The target was a DUF2218 domain-containing protein from Acinetobacter.

Target sequence: MRTLQFTANCENHSNSHNHGENVCYVTQEYVTTLLLKQLSQYGFKAETTHSDEDLAVSVENHPIGLGVNCHLNDQGVLTCEISAHADEEQAWFKKIATQSMIKQLANAVENTLKEDDAFSGFEWKV

Starting minibinder sequence: SKSFEEIMKELKESFNYAFEKIRKGYLLLEDFEEMLEQFLKLIEENMEQLKGRESGIIEFEEYLKEAMKKEGLSESDLIEIFRRLRRMARRIAN

Co-folded model of the target and the binder:
């Protein structure tokens, strides 16, 4: 499991007097929509779930599904948590392969987000 | 401990899976190296059951090298692992 922390640039103004308009367009849905569009170039199939925070991510012919959870807190801080689903399988080679896929998905998420001008302050959390 | 046949079956399954994921770009070389390290541990843990069967280990090494070539992987990236495997095969022969 890996967690990428970052911020949306539009959330940095705490006392904006654009009261007639809400100026920050970056939401959890903006992030998940961006990832939905871009992760396929890295070989990951991303799908929406019933939650606007979660993406289900799959890899062809790999039985263990992956996930990305994207959360925006009330301080404008975003996190993307990369994980794998249930690991009831005992095969050691599949465990190693799943960890490799988590590393690659984490890199794909970071690269996708860094290409968008809306974000800054990237830091990997344990 | 596992029998020779069980060890070889597990190895074939493990590496067939690994090569599929390498071909698809879903397995990093460093994690493939970890799979090879686990393979060496499996041999070490089962040395007594492998005694006298070093030719099977050598044949498996040749399988790996050929499969790596088909997938475009260089033996030079893993040369120390293959050297260790050959040393183990000699120990099994003695």
């Amino acid at each position: 499991m890996r967690t990428l922390q970052f911020t949306a640039n539009c959330e940095n103004h705490s006392n904006s007097h654009n009261h007639g308009e809400n100026v920050c367009y970056v939401t959890q849905e903006y992030v998940t929509t961006l990832l939905l569009k871009q992760l396929s170039q890295y070989g990951f199939k991303a799908e929406t779930t019933h939650s606007d925070e979660d993406l289900a991510v799959s890899v062809e012919n790999h039985p263990i599904g992956l996930g990305v959870n994207c959360h925006l807190n009330d301080q404008g801080v975003l996190t993307c948590e990369i994980s794998a689903h249930a690991d009831e399988e005992q095969a050691w080679f599949k465990k190693i392969a799943t960890q490799s896929m988590i590393k690659q998905l984490a890199n794909a998420v970071e690269n996708t987000l860094k290409e968008d001008d809306a974000f800054s302050g990237f830091e990997w959390k344990v | 401990s596992k029998s020779f046949e069980e060890i070889m079956k597990e190895l074939k399954e493990s590496f067939n899976y690994a090569f599929e994921k390498i071909r698809k770009g879903y397995l990093l070389l460093e994690d493939f190296e970890e799979m090879l390290e686990q393979f060496l541990k499996l041999i070490e843990e089962n040395m007594e059951q492998l005694k006298g069967r070093e030719s099977g280990i050598i044949e498996f090494e040749e399988y790996l090298k050929e499969a790596m070539k088909k997938e475009g992987l260089s033996e030079s990236d893993l040369i120390e692992i293959f050297r260790r495997l050959r040393r183990m095969a000699r120990r099994i022969a003695n």

However plausible they appear, the structures and binding effects reported here were computed, not measured.

## Variant 1: G25Y

Binder G25, in the loop between helices 1 and 2, only grazed target Q104. Changing it to tyrosine reduced predicted binding. The variant could not be placed reliably on the target, so its contacts offered no explanation. Glycine may have allowed a loop shape that was harder for tyrosine to adopt.

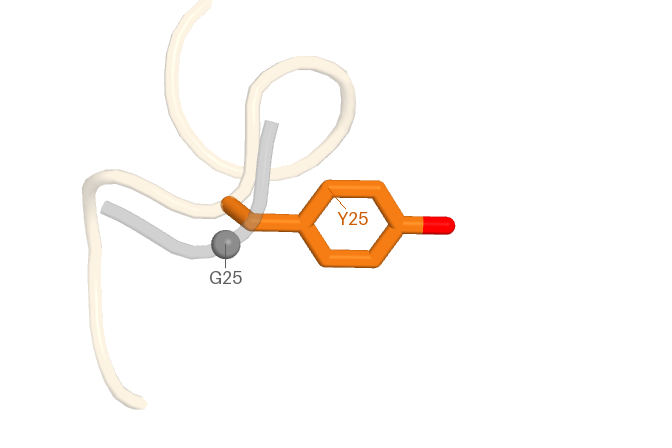
G25Y, with the old residue in gray and the new one in orange; target residues, blue in close-ups, were too distant to be drawn. Here and below, any dashes link polar atoms that lie close in one sampled model; a bond that most other predictions lack is treated as absent in the text.

## Variant 2: K21E

On binder helix 1, K21 hydrogen-bonded to the backbone of target E60 and N61 and lay against M101. With glutamate there, the modelled interaction got much stronger, and this variant became the parent for subsequent substitutions.

E21 formed a hydrogen bond to target H62. Binder Y26 gained contact with H62 and a hydrogen bond to the E60 backbone, while binder D31 settled against target K103. Binder Y17, E20 and K24 lost their polar links to target H62, N61 and E60, respectively. The new arrangement around H62 apparently outweighed those losses.

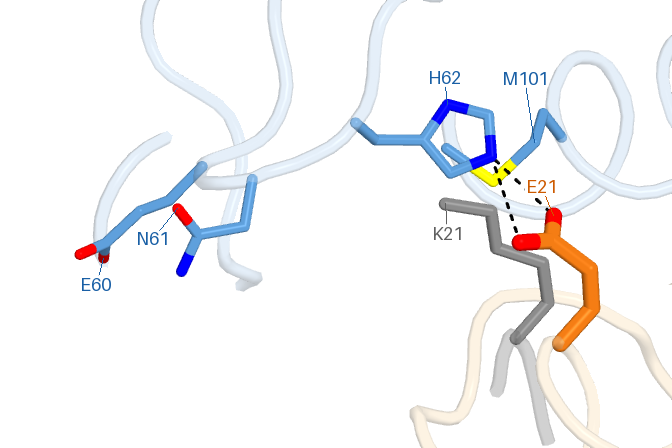
K21E beside target E60, N61, H62 and M101.

## Variant 3: L27Y

Tyrosine replaced L27, a binder loop residue in marginal contact with target A97, S100 and Q104. The modelled interface deteriorated sharply, and no dependable binding geometry emerged. The larger, more polar ring may not have fitted the space that leucine occupied.

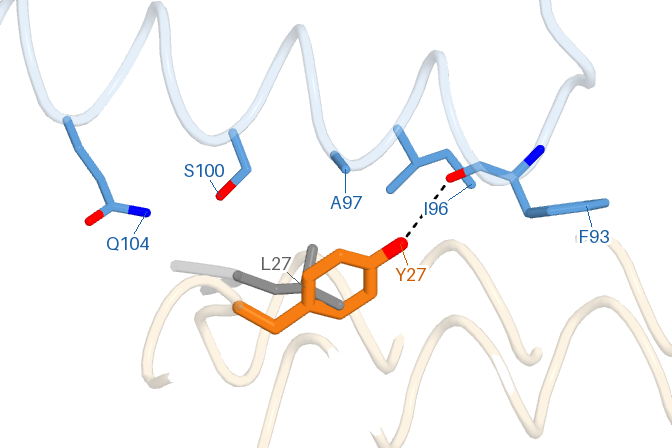
L27Y with target F93, I96, A97, S100 and Q104.

## Variant 4: E21R

The parent's E21, hydrogen-bonded to target H62, was changed to arginine. This was predicted to destabilize the complex greatly. The binder shifted, and R21 merely brushed target M101. Together with the lysine comparison, this suggested that the site preferred a carboxylate able to accept a hydrogen bond from H62 over a long, positive side chain.

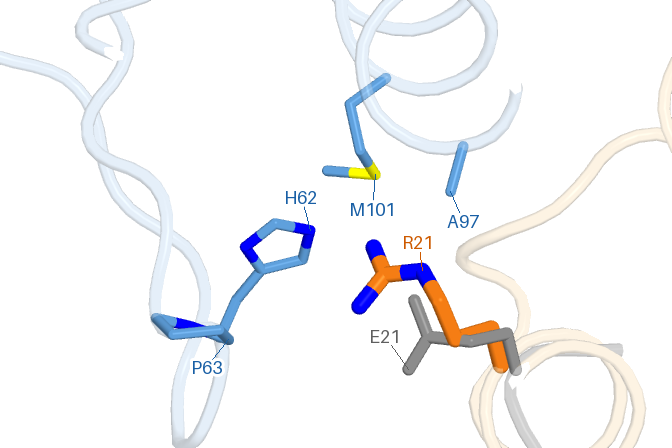
E21R with target H62, P63, A97 and M101.

## Variant 5: M35A

M35, on binder helix 2, nestled among target W92, F93, I96 and A97. Trimming it to alanine greatly reduced predicted binding and left the binder's placement uncertain. A methyl group was probably too short to cover the hydrophobic patch that the flexible methionine had spanned.

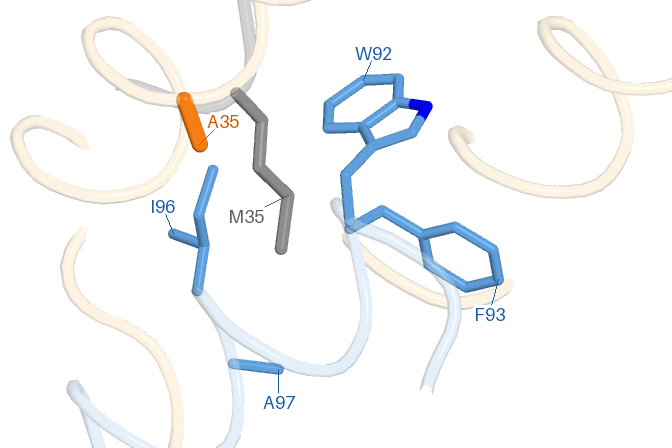
M35A laid onto the parent's pose, with target W92, F93, I96 and A97.

## Variant 6: L28S

Binder loop residue L28 rested against target K103 and Q104, and its backbone hydrogen-bonded to S100. With serine in its place, the modelled interaction got much weaker. No well-defined complex remained to inspect. Serine likely lacked the nonpolar bulk to lie along the carbon stems of those lysine and glutamine side chains.

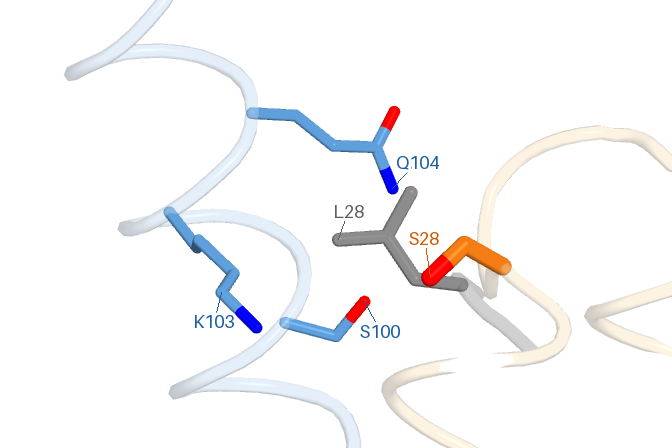
L28S near target S100, K103 and Q104.

## Variant 7: L27S

Serine was substituted for binder L27, which lightly touched target A97, S100 and Q104. Predicted binding was severely reduced, and the binder found no convincing position. Such a large effect from so light a contact hinted that leucine also helped to shape the binder's own loop.

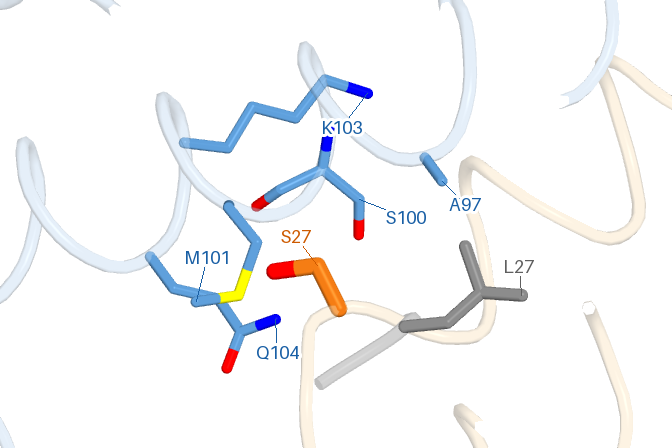
L27S superimposed on the parent's pose, with target A97, S100, M101, K103 and Q104.

## Variant 8: L27V

The same binder leucine, just within reach of target A97, S100 and Q104, was shortened to valine. The modelled interface deteriorated. V27 made firmer contact with target A97, but binder M35 lost contact with target F93. Valine preserved hydrophobic character, although branching next to the backbone may have altered how the loop and helix 2 sat.

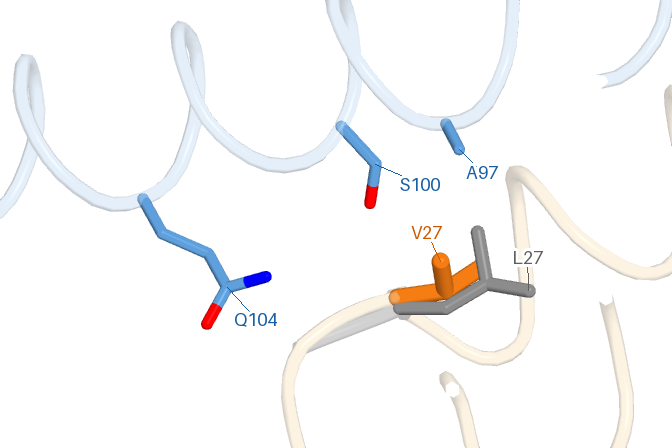
L27V facing target A97, S100 and Q104.

## Variant 9: L28T

Threonine replaced binder L28, which contacted target K103 and Q104 and hydrogen-bonded to S100 through its backbone. The substitution was predicted to destabilize the complex severely, and the bound arrangement was unresolved. Like serine, threonine was probably too short and polar to stand in for leucine.

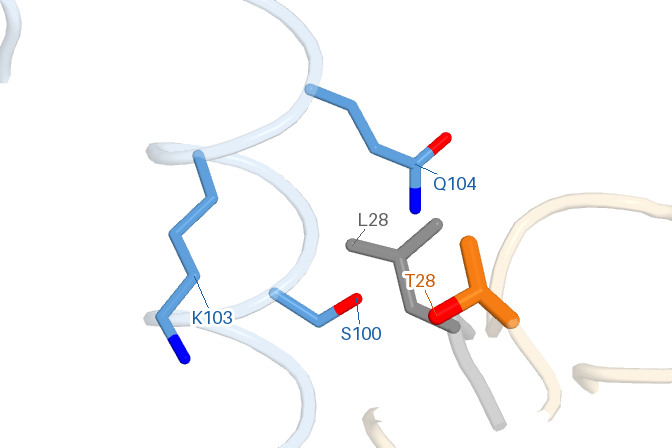
L28T alongside target S100, K103 and Q104.

## Variant 10: L27I

Binder L27, with its faint contacts to target A97, S100 and Q104, was exchanged for its isomer isoleucine. The modelled interaction got weaker. I27 sat against target A97 and nothing was lost elsewhere, so the contacts did not explain the decline. As with valine, a branch close to the backbone may have suited the loop less well.

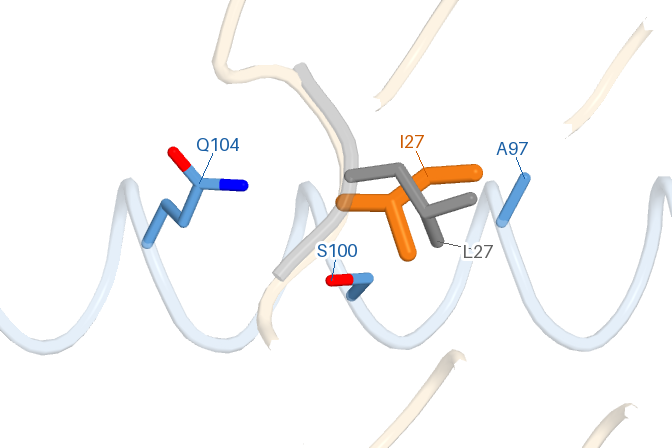
L27I with target A97, S100 and Q104.

## Variant 11: L28F

Phenylalanine was introduced at binder L28, whose side chain met target K103 and Q104 and whose backbone bonded to S100. Predicted binding was greatly reduced.

F28 kept only the Q104 contact. Binder D31 lost its packing and salt bridge with target K103, and binder M35 parted from target A97. Contacts gained by binder S14 with target W92 and by binder L27 with A97 did not compensate. The rigid ring seemed to disturb the fit around S100 and K103.

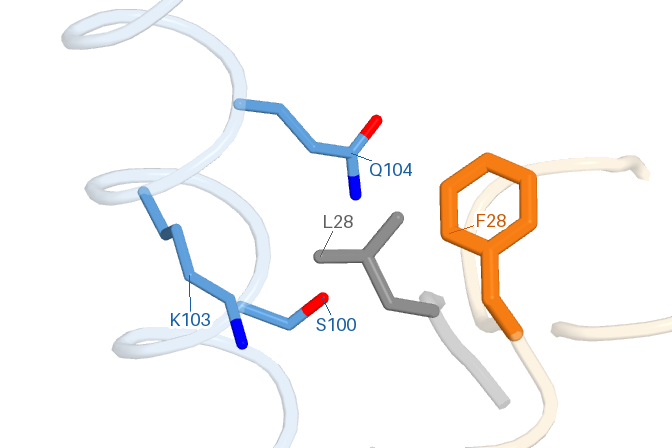
L28F beside target S100, K103 and Q104.

## Variant 12: E30A

E30, on binder helix 2, formed a salt bridge with target K103. On its replacement by alanine, the modelled interface deteriorated badly. A30 had no lasting contact with the target, although binder E10 gained a hydrogen bond to target W92 and binder L27 closed against target A97. Losing the charge pair with nothing in its place was the likely cost.

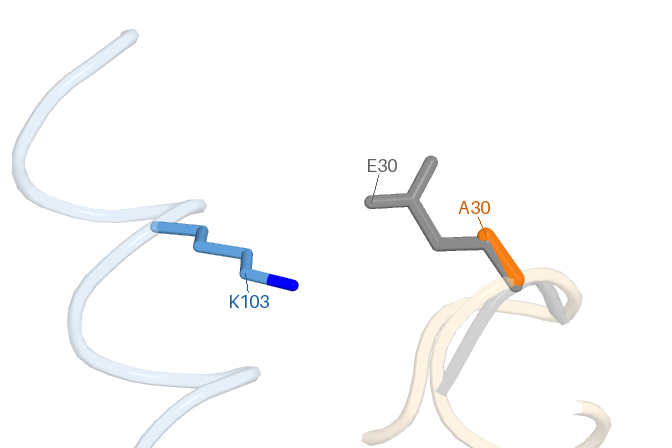
E30A and target K103.

## Variant 13: G25H

Histidine took the place of binder G25, which skimmed target Q104. This was predicted to destabilize the complex. H25 touched Q104 just as faintly, while binder E10 gained a hydrogen bond to target W92, and binder Y17 and L27 gained contact with target A97. These gains did not account for the outcome, which again suggested a loop that favored glycine's backbone freedom.

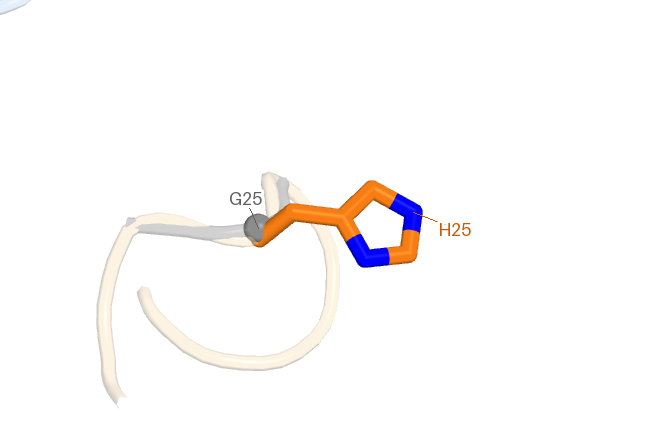
G25H, with no target residue near enough to be drawn.

## Variant 14: D31Y

On binder helix 2, D31 lay against target S100 and K103, with a hydrogen bond to the former and a salt bridge to the latter. Substituting tyrosine improved predicted binding, and K21E+D31Y became the parent.

Y31 stretched across target I96, Q99, S100 and K103 and hydrogen-bonded to target R2. The backbone of binder Y26 gained a hydrogen bond to S100, and binder L27 settled onto target A97. Broader coverage of the target helix probably outweighed the loss of the salt bridges to K103, both from D31 and from binder E30.

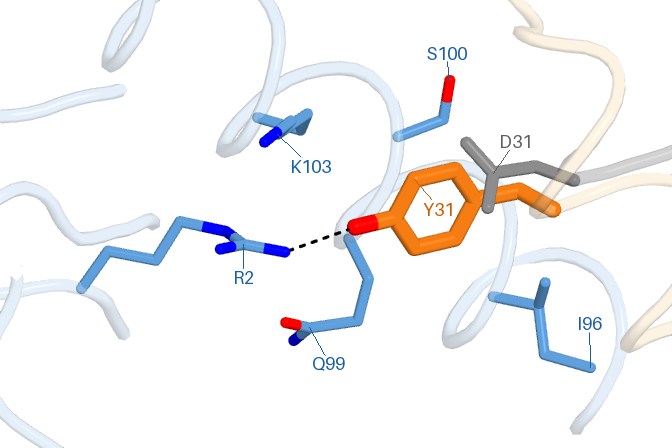
D31Y among target R2, I96, Q99, S100 and K103.

## Variant 15: L28H

In the new parent, L28 still leaned on target K103 and Q104 and kept its backbone bond to S100. With histidine there, the modelled interaction got weaker. H28 retained S100 and Q104 but not K103. Binder E30 regained its salt bridge to K103, while binder Y31 lost its hydrogen bond to target R2. A flat, polar ring was presumably a poorer match for the lysine stem.

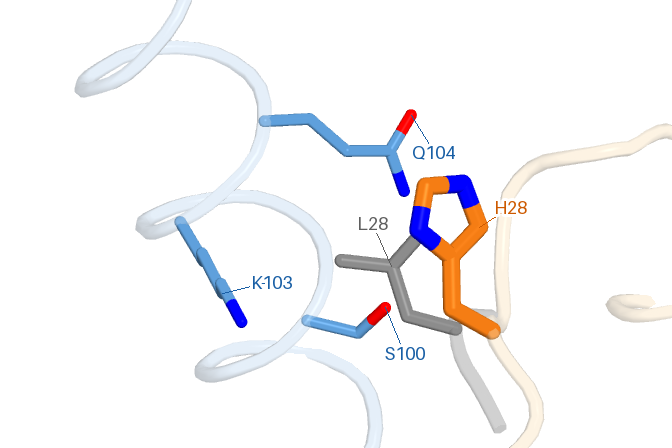
L28H with target S100, K103 and Q104.

## Variant 16: L27T

Binder L27, now resting on target A97, was changed to threonine. Predicted binding was sharply reduced.

T27 made no persistent target contact, and its neighbors Y26 and L28 lost their backbone hydrogen bonds to target S100. Binder Y31 lost its bond to target R2 but reached A97, and the salt bridge from binder E30 to target K103 returned. A small polar residue here appeared to loosen the surrounding loop from the target.

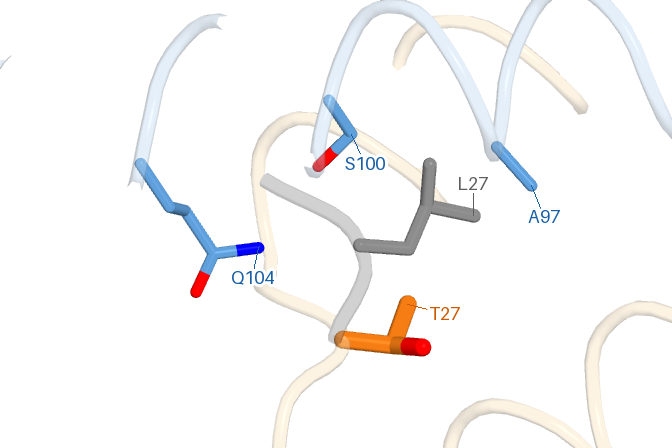
L27T near target A97, S100 and Q104.

## Variant 17: L28R

Arginine replaced binder L28, which touched target K103 and Q104 and bonded through its backbone to S100. The modelled interface deteriorated greatly. R28 kept the S100 and Q104 interactions but lost K103, and binder Y31 no longer hydrogen-bonded to target R2. Repulsion from the positively charged K103 may have added to the loss of leucine's nonpolar fit.

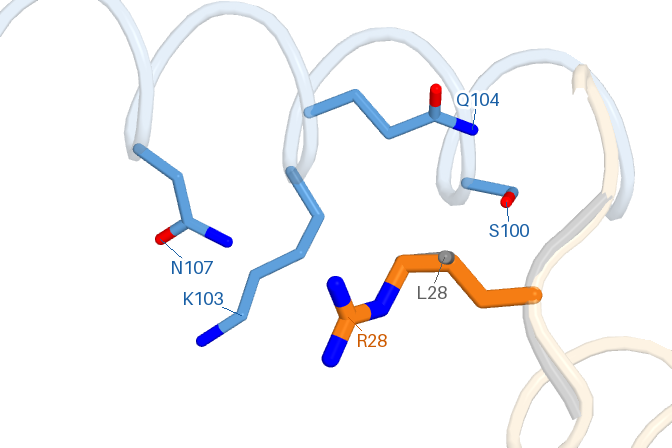
L28R with target S100, K103, Q104 and N107.

## Variant 18: E34F

E34, on binder helix 2, lay against target I96 and was changed to phenylalanine. Predicted binding was essentially unchanged, and the parent was kept. F34 also contacted I96, while binder E13 gained contact with target F93 and binder M35 lost target A97. The ring seemed to offer little net advantage over the carbon portion of glutamate.

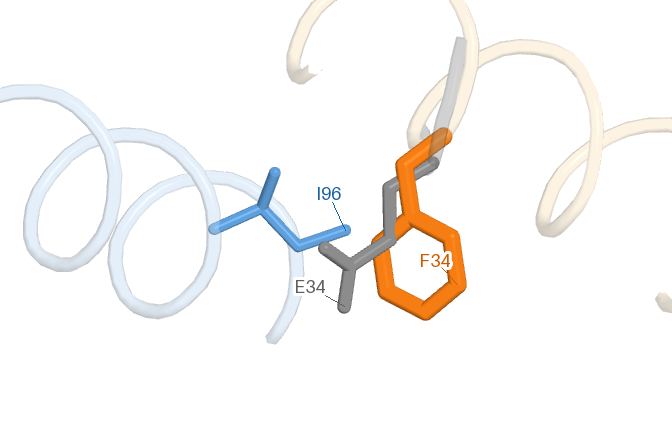
E34F next to target I96.

## Variant 19: F39M

F39, on binder helix 2, had no consistent contact with the target. Methionine at this position was predicted to stabilize the complex, and the substitution was kept. M39 reached target W92, and binder E13 gained contact with target F93. The flexible chain could probably approach the tryptophan in a way that the rigid phenyl ring could not.

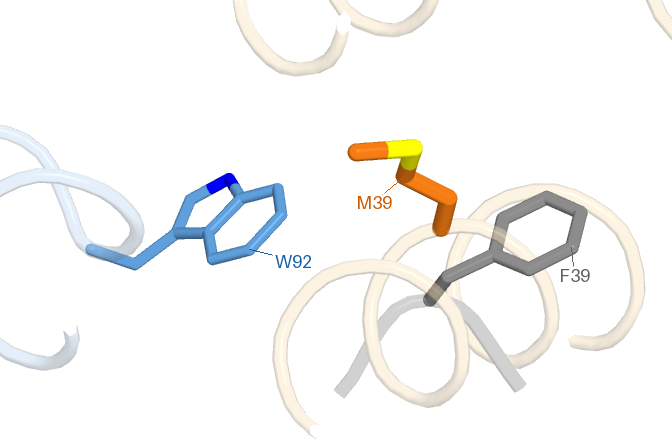
F39M next to target W92.

## Overall result

The best design was K21E+D31Y+F39M, with a confidently modelled interface and predicted binding greatly improved over the start.

Final sequence: SKSFEEIMKELKESFNYAFEEIRKGYLLLEYFEEMLEQMLKLIEENMEQLKGRESGIIEFEEYLKEAMKKEGLSESDLIEIFRRLRRMARRIAN

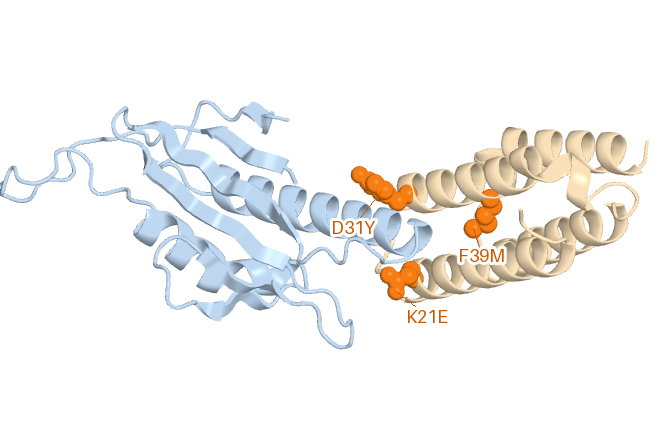
The whole final complex, with the target in pale blue, the binder in pale orange and the side chains that differ from the start as orange spheres.

## What the predictions favored

The predictions favored hydrophobic coverage of the helical target surface formed by W92, F93, I96 and A97. Binder M35 spanned this patch and could not be cut back to alanine, while M39 extended the coverage at W92. Binder E10, E13, S14, Y17 and Q38 also contacted the patch but were never varied. Binder position 34 accepted glutamate or phenylalanine.

Around target S100 and K103, the models preferred tyrosine to aspartate at binder position 31. Its packing persisted in the final complex whereas its hydrogen bond to target R2 did not, making packing the likelier benefit. Binder E30 mattered while D31 was present, although the final design lacked its salt bridge. At target H62, glutamate at binder position 21 was strongly favored, with binder Y26 lying against target V59, H62 and M101.

The binder loop fared best with glycine at 25 and leucines at 27 and 28, facing target A97, S100, K103 and Q104. Every replacement tried there reduced predicted binding, even isoleucine at 27. The predictions argued against rings at binder position 25, small polar or aromatic residues at 27 and 28, and positive charge at 21 or 28.